# Tuning a minibinder against a Solirubrobacter transducer protein

The target was a methyl-accepting transducer domain-containing protein from Solirubrobacter, possibly just one domain of it. Its site was a mostly helical surface, with small and hydrophobic residues interspersed with charged ones.

Target sequence: MSRFTPNRPDHLVASIVALAEQSNRLALDAAMEAARADREGHTATVVDQICRLAVGAGVSAGEIVWLVTELESATEDLGQLAEAGVAVAGMESCMIAVTEAVQGVADRGAPVEVSSSAEALRRVSAQLAELLPRLQPA

The 77-residue starting binder: MTSREIIERVKELNQEFFERLDEIKAKGGSKEDVIEAFENHRKKVLEVISKSKNENYKSYMKKLIKNLKDFIYEMAQ

The binder met this surface mainly through helices 1 and 3. Each trial made one mutation in the best design so far, which I call the template. Every structure and binding effect here was computed rather than measured.

## Trial 1: Leu64Met

My read on Leu64Met: no real difference in predicted affinity. On helix 3, leucine lay against the target's Asn24 and Gly58. The more flexible methionine also reached Val55, but that brought no clear benefit, so leucine stayed.

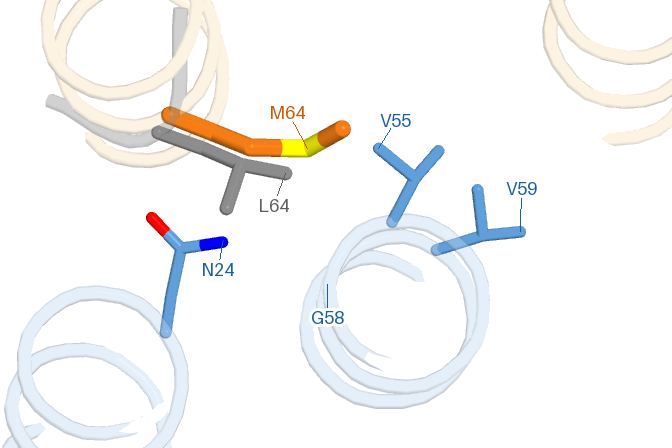
Leu64Met beside target Asn24, Val55, Gly58 and Val59, with the old side chain gray, the new one orange and target residues blue. Throughout, dashed lines are the polar contacts of just the one model drawn; the discussion ignores those that don't recur across predictions.

## Trial 2: Phe18Val

Relative to the template, Phe18Val was predicted to bind worse. The helix 1 phenylalanine had covered target Cys51, Arg52 and Val55. Valine could not be placed reliably, so I can only infer that it was too short to replace the ring.

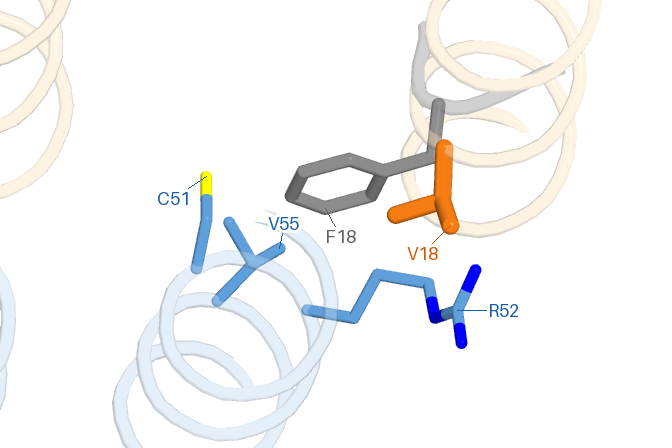
Phe18Val with target Cys51, Arg52 and Val55.

## Trial 3: Asn56Val

Asn56Val was expected to leave binding about as it was. Early in helix 3, asparagine only grazed target Val13 and Val65, whereas valine settled against Val65 and Thr69. The closer contact did not earn it a place in the template.

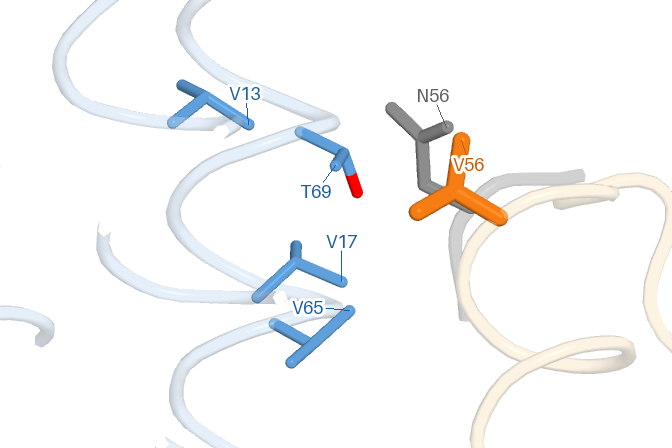
Asn56Val with target Val13, Val17, Val65 and Thr69.

## Trial 4: Asp22Glu

Compared with the template, Asp22Glu produced equivalent modelled binding. Either acid formed a salt bridge from helix 1 to target Arg52, so the extra methylene apparently mattered little. Aspartate stayed.

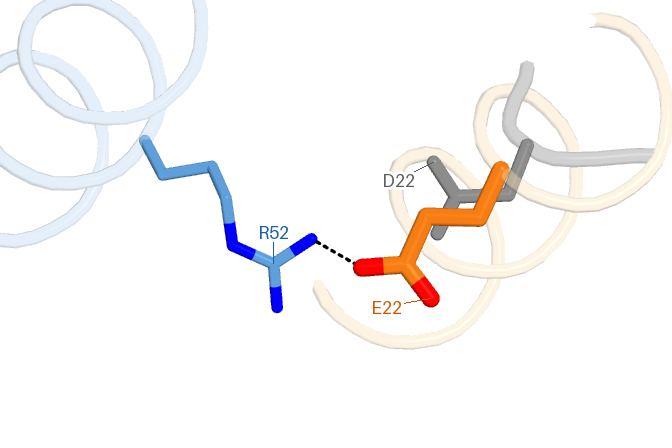
Asp22Glu with target Arg52.

## Trial 5: Arg4Lys

Arg4Lys was binding-neutral in the prediction. Near the start of helix 1, lysine preserved arginine's salt bridge to target Glu83, suggesting that either positive group would serve. The template kept arginine.

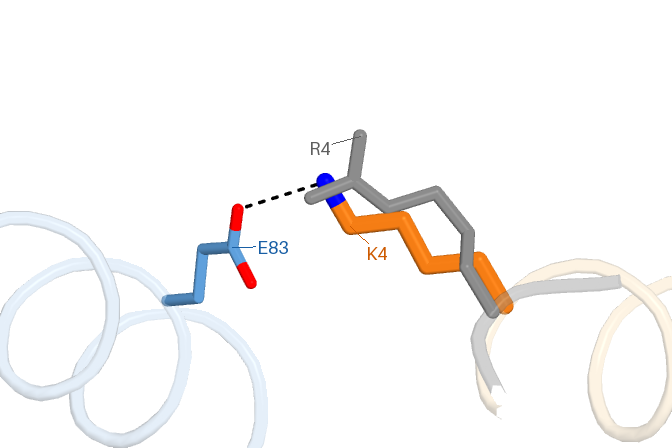
Arg4Lys with target Glu83.

## Trial 6: Glu74Phe

I read Glu74Phe as a predicted gain in affinity. Late in helix 3, glutamate had touched target Met32 and formed a salt bridge with Arg36. Phenylalanine gave up the charge pair and rested against both residues. A ring can suit methionine and arginine alike, and covering them may have been worth more than the salt bridge. Phe74 entered the template.

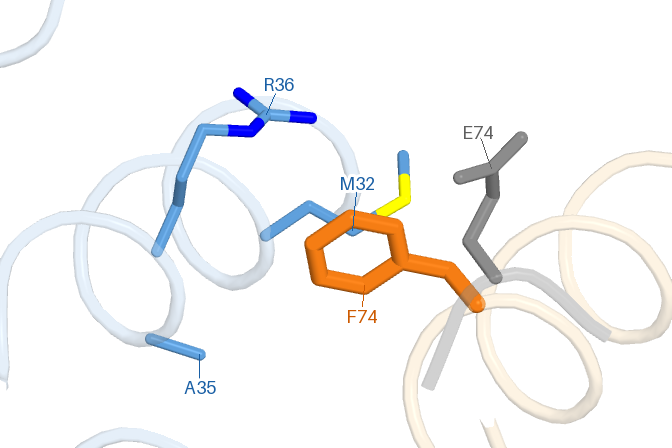
Glu74Phe with target Met32, Ala35 and Arg36.

## Trial 7: Asn56Leu

Relative to the template, Asn56Leu was predicted to bind better. In this background, asparagine hydrogen-bonded to target Thr69. Leucine instead nestled against target Val17 and Val65, while binder Asn54 took up a bond to Thr69. Valine had not reached Val17 in the earlier template, so leucine's length plausibly mattered as well as its hydrophobicity. Leu56 was carried forward.

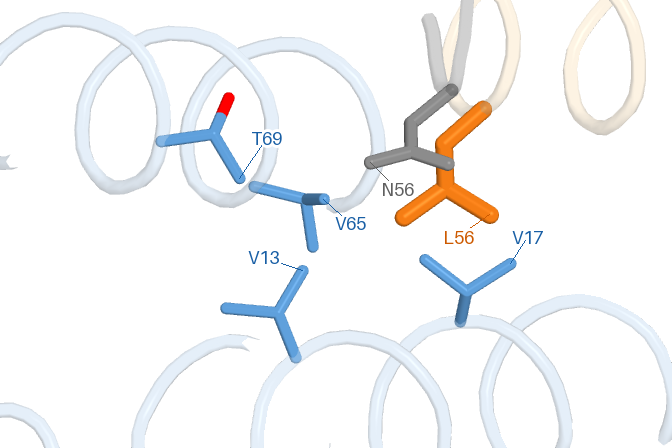
Asn56Leu with target Val13, Val17, Val65 and Thr69.

## Trial 8: Asn67Gln

Asn67Gln was expected to weaken binding sharply. From the middle of helix 3, asparagine hydrogen-bonded to target Glu21, Asn24 and Arg25. Glutamine still touched Asn24 and Arg25 but made none of those bonds. The likely reason is geometry: one extra carbon carried the same amide out of register with its partners.

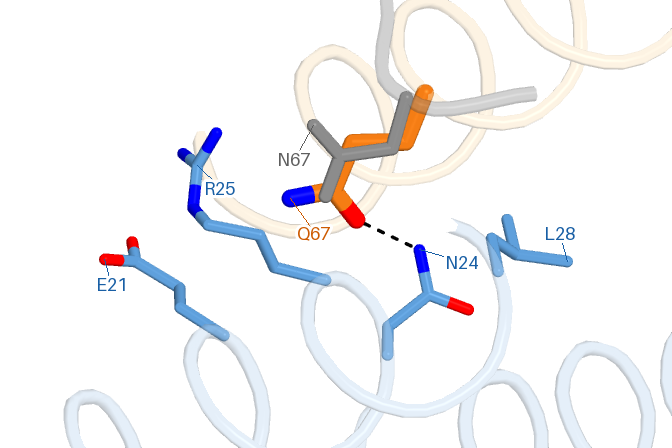
Asn67Gln with target Glu21, Asn24, Arg25 and Leu28.

## Trial 9: Ile7His

Compared with the template, Ile7His produced tighter computed binding. On helix 1, isoleucine had leaned on target Glu63 and Trp66. Histidine kept those contacts, added Val59 and Gly62, and hydrogen-bonded to the backbone of Val59 and Glu63. A flat, polar ring seemed to suit a spot where glycine left the target's main chain accessible. His7 was kept.

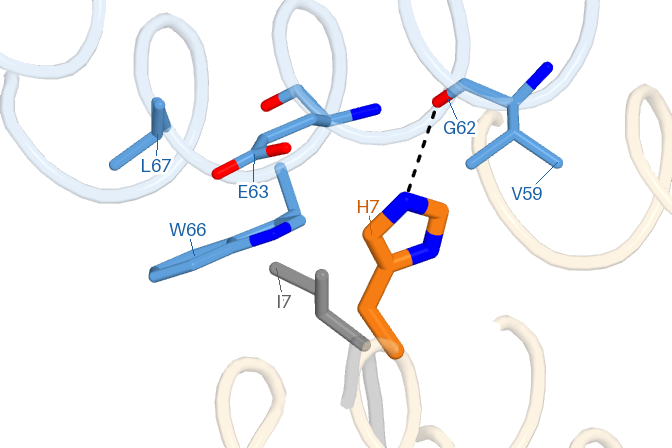
Ile7His with target Val59, Gly62, Glu63, Trp66 and Leu67.

## Trial 10: Ser3Ile

My read on Ser3Ile: a predicted loss in affinity. At the tip of helix 1, serine touched target Trp66 and hydrogen-bonded to Glu70 in a target loop. Isoleucine kept only the Trp66 contact, and binder Asn54 also lost its bond to Glu70. Depriving that carboxylate of partners probably explained the cost.

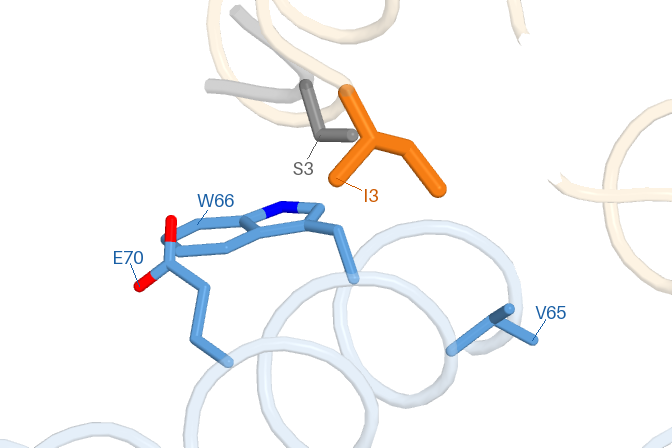
Ser3Ile with target Val65, Trp66 and Glu70.

## Trial 11: Asn67Tyr

Against the template, Asn67Tyr was predicted to bind less well. Tyrosine retained a hydrogen bond to target Glu21 and contact with Arg25, but lost asparagine's bond to Asn24. As with glutamine, a longer side chain seemed unable to reproduce the close polar fit.

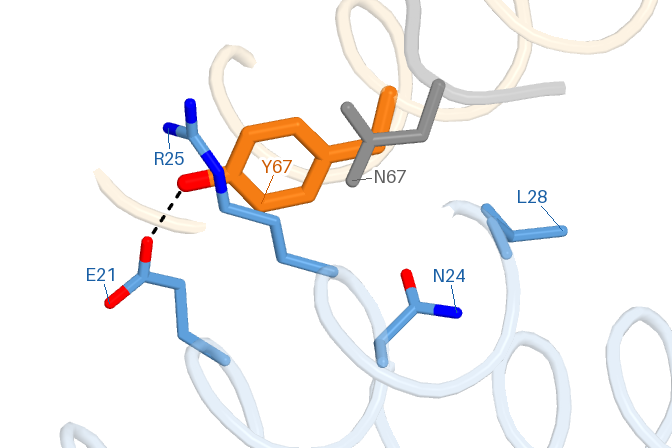
Asn67Tyr with target Glu21, Asn24, Arg25 and Leu28.

## Trial 12: Tyr60His

Tyr60His was expected to improve binding. On helix 3, tyrosine had spread across target Val17, Ala20, Glu21, Gly58, Ala61 and Gly62. Histidine covered less, but preserved a hydrogen bond to the Gly58 backbone and added one to Glu21.

Nearby, binder Lys63 and Asp70 gained salt bridges to target Glu21 and Arg25 respectively, while binder Asn67 lost its bond to Glu21. Better polar pairing overall may have outweighed the smaller footprint. His60 joined the template.

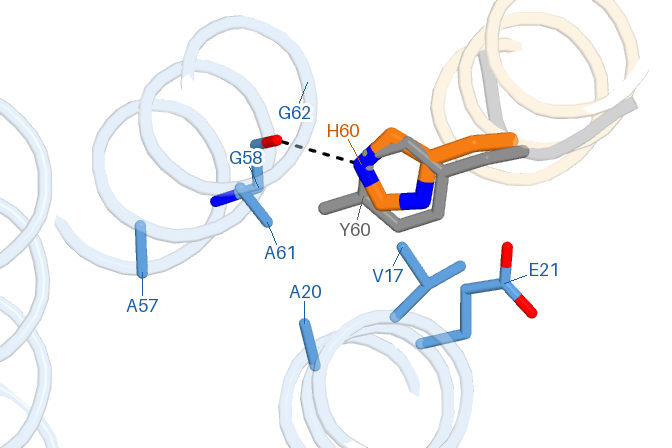
Tyr60His with target Val17, Ala20, Glu21, Ala57, Gly58, Ala61 and Gly62.

## Trial 13: Asp70Trp

Compared with the template, Asp70Trp gave much the same modelled binding. This helix 3 position traded its salt bridge with target Arg25 for ring contact with the same residue. The two may have been of similar value, and aspartate stayed.

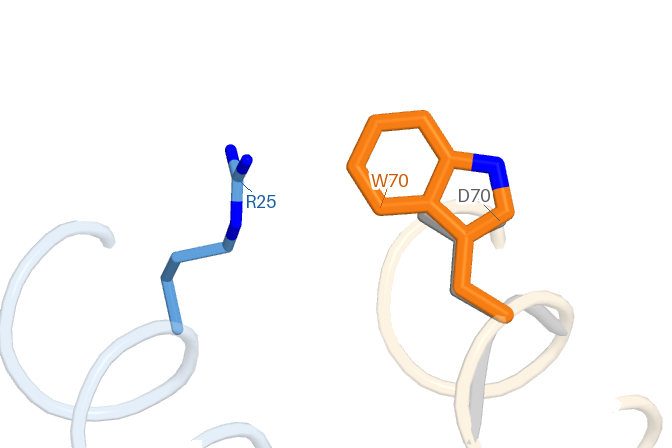
Asp70Trp with target Arg25.

## Trial 14: Ser3Val

Ser3Val was a predicted loss for binding. Like isoleucine, valine still met target Trp66, but the hydrogen bonds from binder positions 3 and 54 to target Glu70 disappeared. Seeing this again with a smaller side chain pointed toward the missing hydroxyl, although both replacements were also beta-branched.

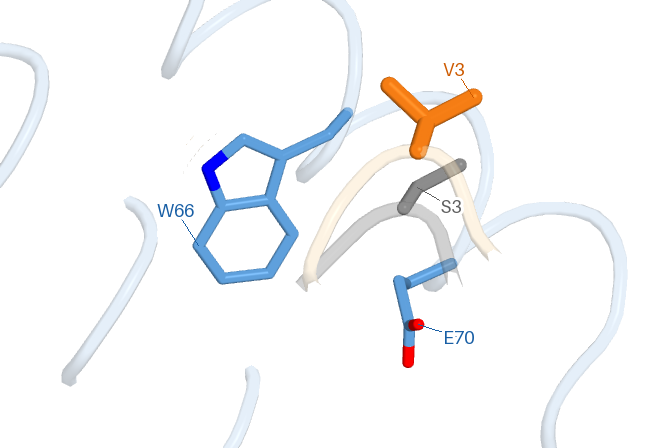
Ser3Val with target Trp66 and Glu70.

## Trial 15: His7Leu

I read His7Leu as a drop in predicted affinity. Leucine contacted target Glu63, Trp66 and Leu67, but gave up histidine's fit against Val59 and Gly62 and its bond to the Val59 backbone. That echoed the original isoleucine and suggested that hydrophobic bulk alone was a poorer match here.

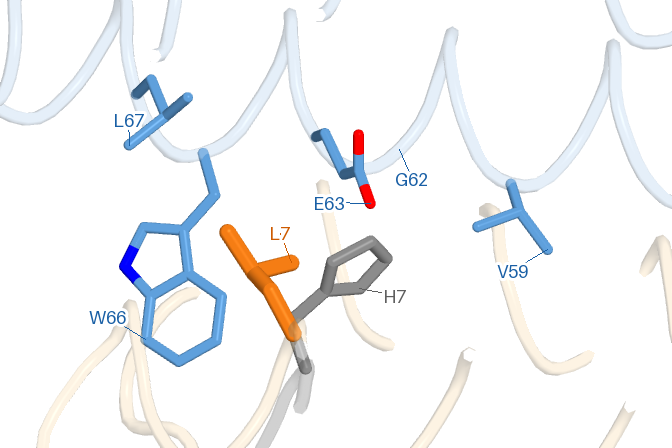
His7Leu with target Val59, Gly62, Glu63, Trp66 and Leu67.

## Trial 16: Lys11Tyr

Relative to the template, Lys11Tyr was predicted to bind about the same. The helix 1 lysine lay against target Val59 and formed a salt bridge with Glu63, while tyrosine found no lasting partner. Those contacts apparently contributed little on balance, though lysine was retained.

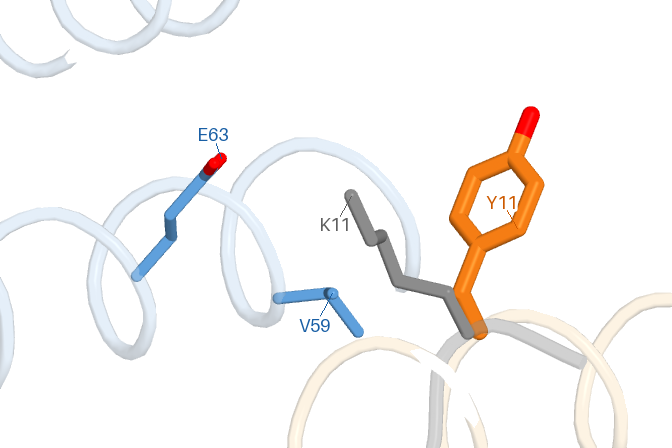
Lys11Tyr with target Val59 and Glu63.

## Trial 17: Phe18Ala

Phe18Ala was expected to weaken binding. Removing the ring ended this position's contacts with target Cys51, Arg52 and Val55, and binder His7 also lost its hold on target Val59. Together with the valine result, this suggested that the patch needed a large side chain.

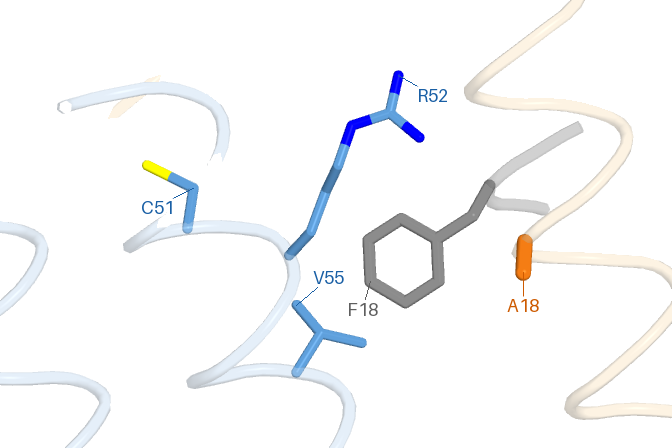
Phe18Ala with target Cys51, Arg52 and Val55.

## Trial 18: Leu68Trp

Compared with the template, Leu68Trp produced far looser computed binding. The helix 3 leucine had sat against target Val55, whereas tryptophan only brushed Asn24 and Leu28. The binder shifted on the target, its Arg4 losing the salt bridge to Glu83 and its His7 the backbone bond to Val59. Most likely the indole was too bulky for the original arrangement.

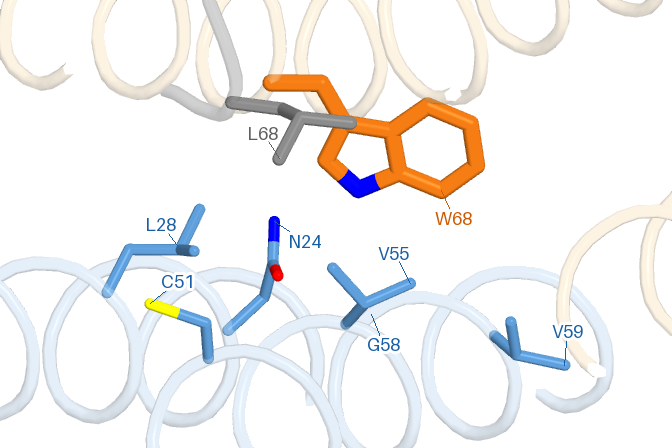
Leu68Trp with target Asn24, Leu28, Cys51, Val55, Gly58 and Val59.

## Trial 19: Met75Ile

Met75Ile was predicted to be roughly binding-neutral. At the end of helix 3, methionine rested against target Ala35 and Val47, which isoleucine only skimmed. Close packing seemed less important at this edge, and methionine stayed.

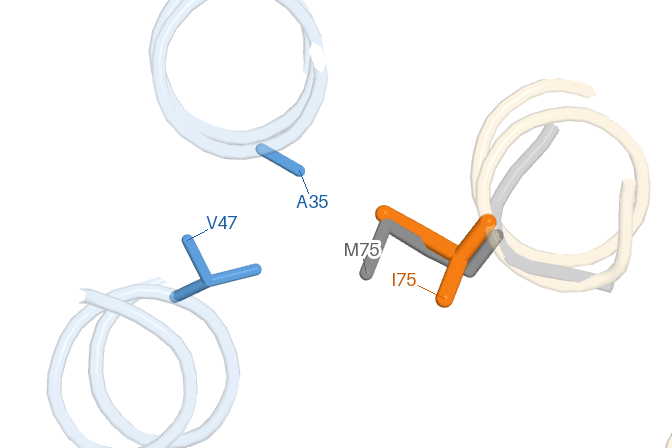
Met75Ile with target Ala35 and Val47.

## The best design and what this target wants

The best design combined Glu74Phe, Asn56Leu, Ile7His and Tyr60His. It was predicted to bind far better than the start, with a confidently modelled interface.

Final sequence: MTSREIHERVKELNQEFFERLDEIKAKGGSKEDVIEAFENHRKKVLEVISKSKNELYKSHMKKLIKNLKDFIYFMAQ

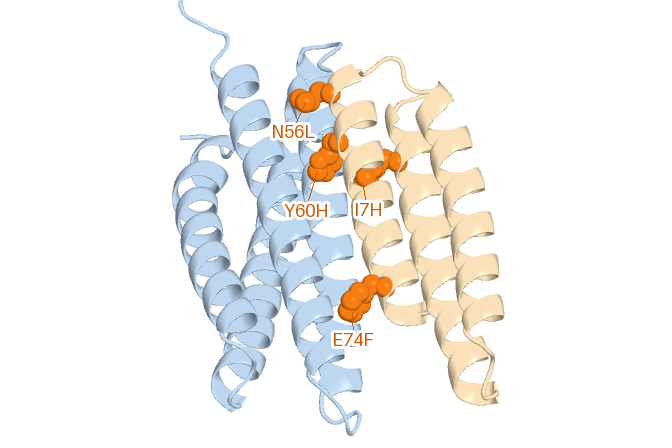
The final complex, with the target pale blue, the binder pale orange and side chains that differ from the start as orange spheres.

The predictions favored compact hydrogen-bonding side chains at the polar spots: binder Ser3 for target Glu70, His7 for the Val59 backbone, His60 for Glu21 and the Gly58 backbone, and Asn67 for Asn24 and Arg25.

Elsewhere they favored hydrophobic residues of matching size: binder Phe18 over target Cys51, Arg52 and Val55, Leu56 against Val17 and Val65, Leu68 against Val55, and Phe74 against Met32 and Arg36. Binder Phe71 also covered a broad patch around target Leu28 and Met32, but was never varied. Binder positions 4, 11, 22, 64, 70 and 75 tolerated the replacements tried.

On these predictions, I would avoid shrinking the binder's Phe18 or putting aliphatic side chains at positions 3 and 7. Above all, I would avoid lengthening its Asn67, even by one carbon, or crowding position 68 with tryptophan.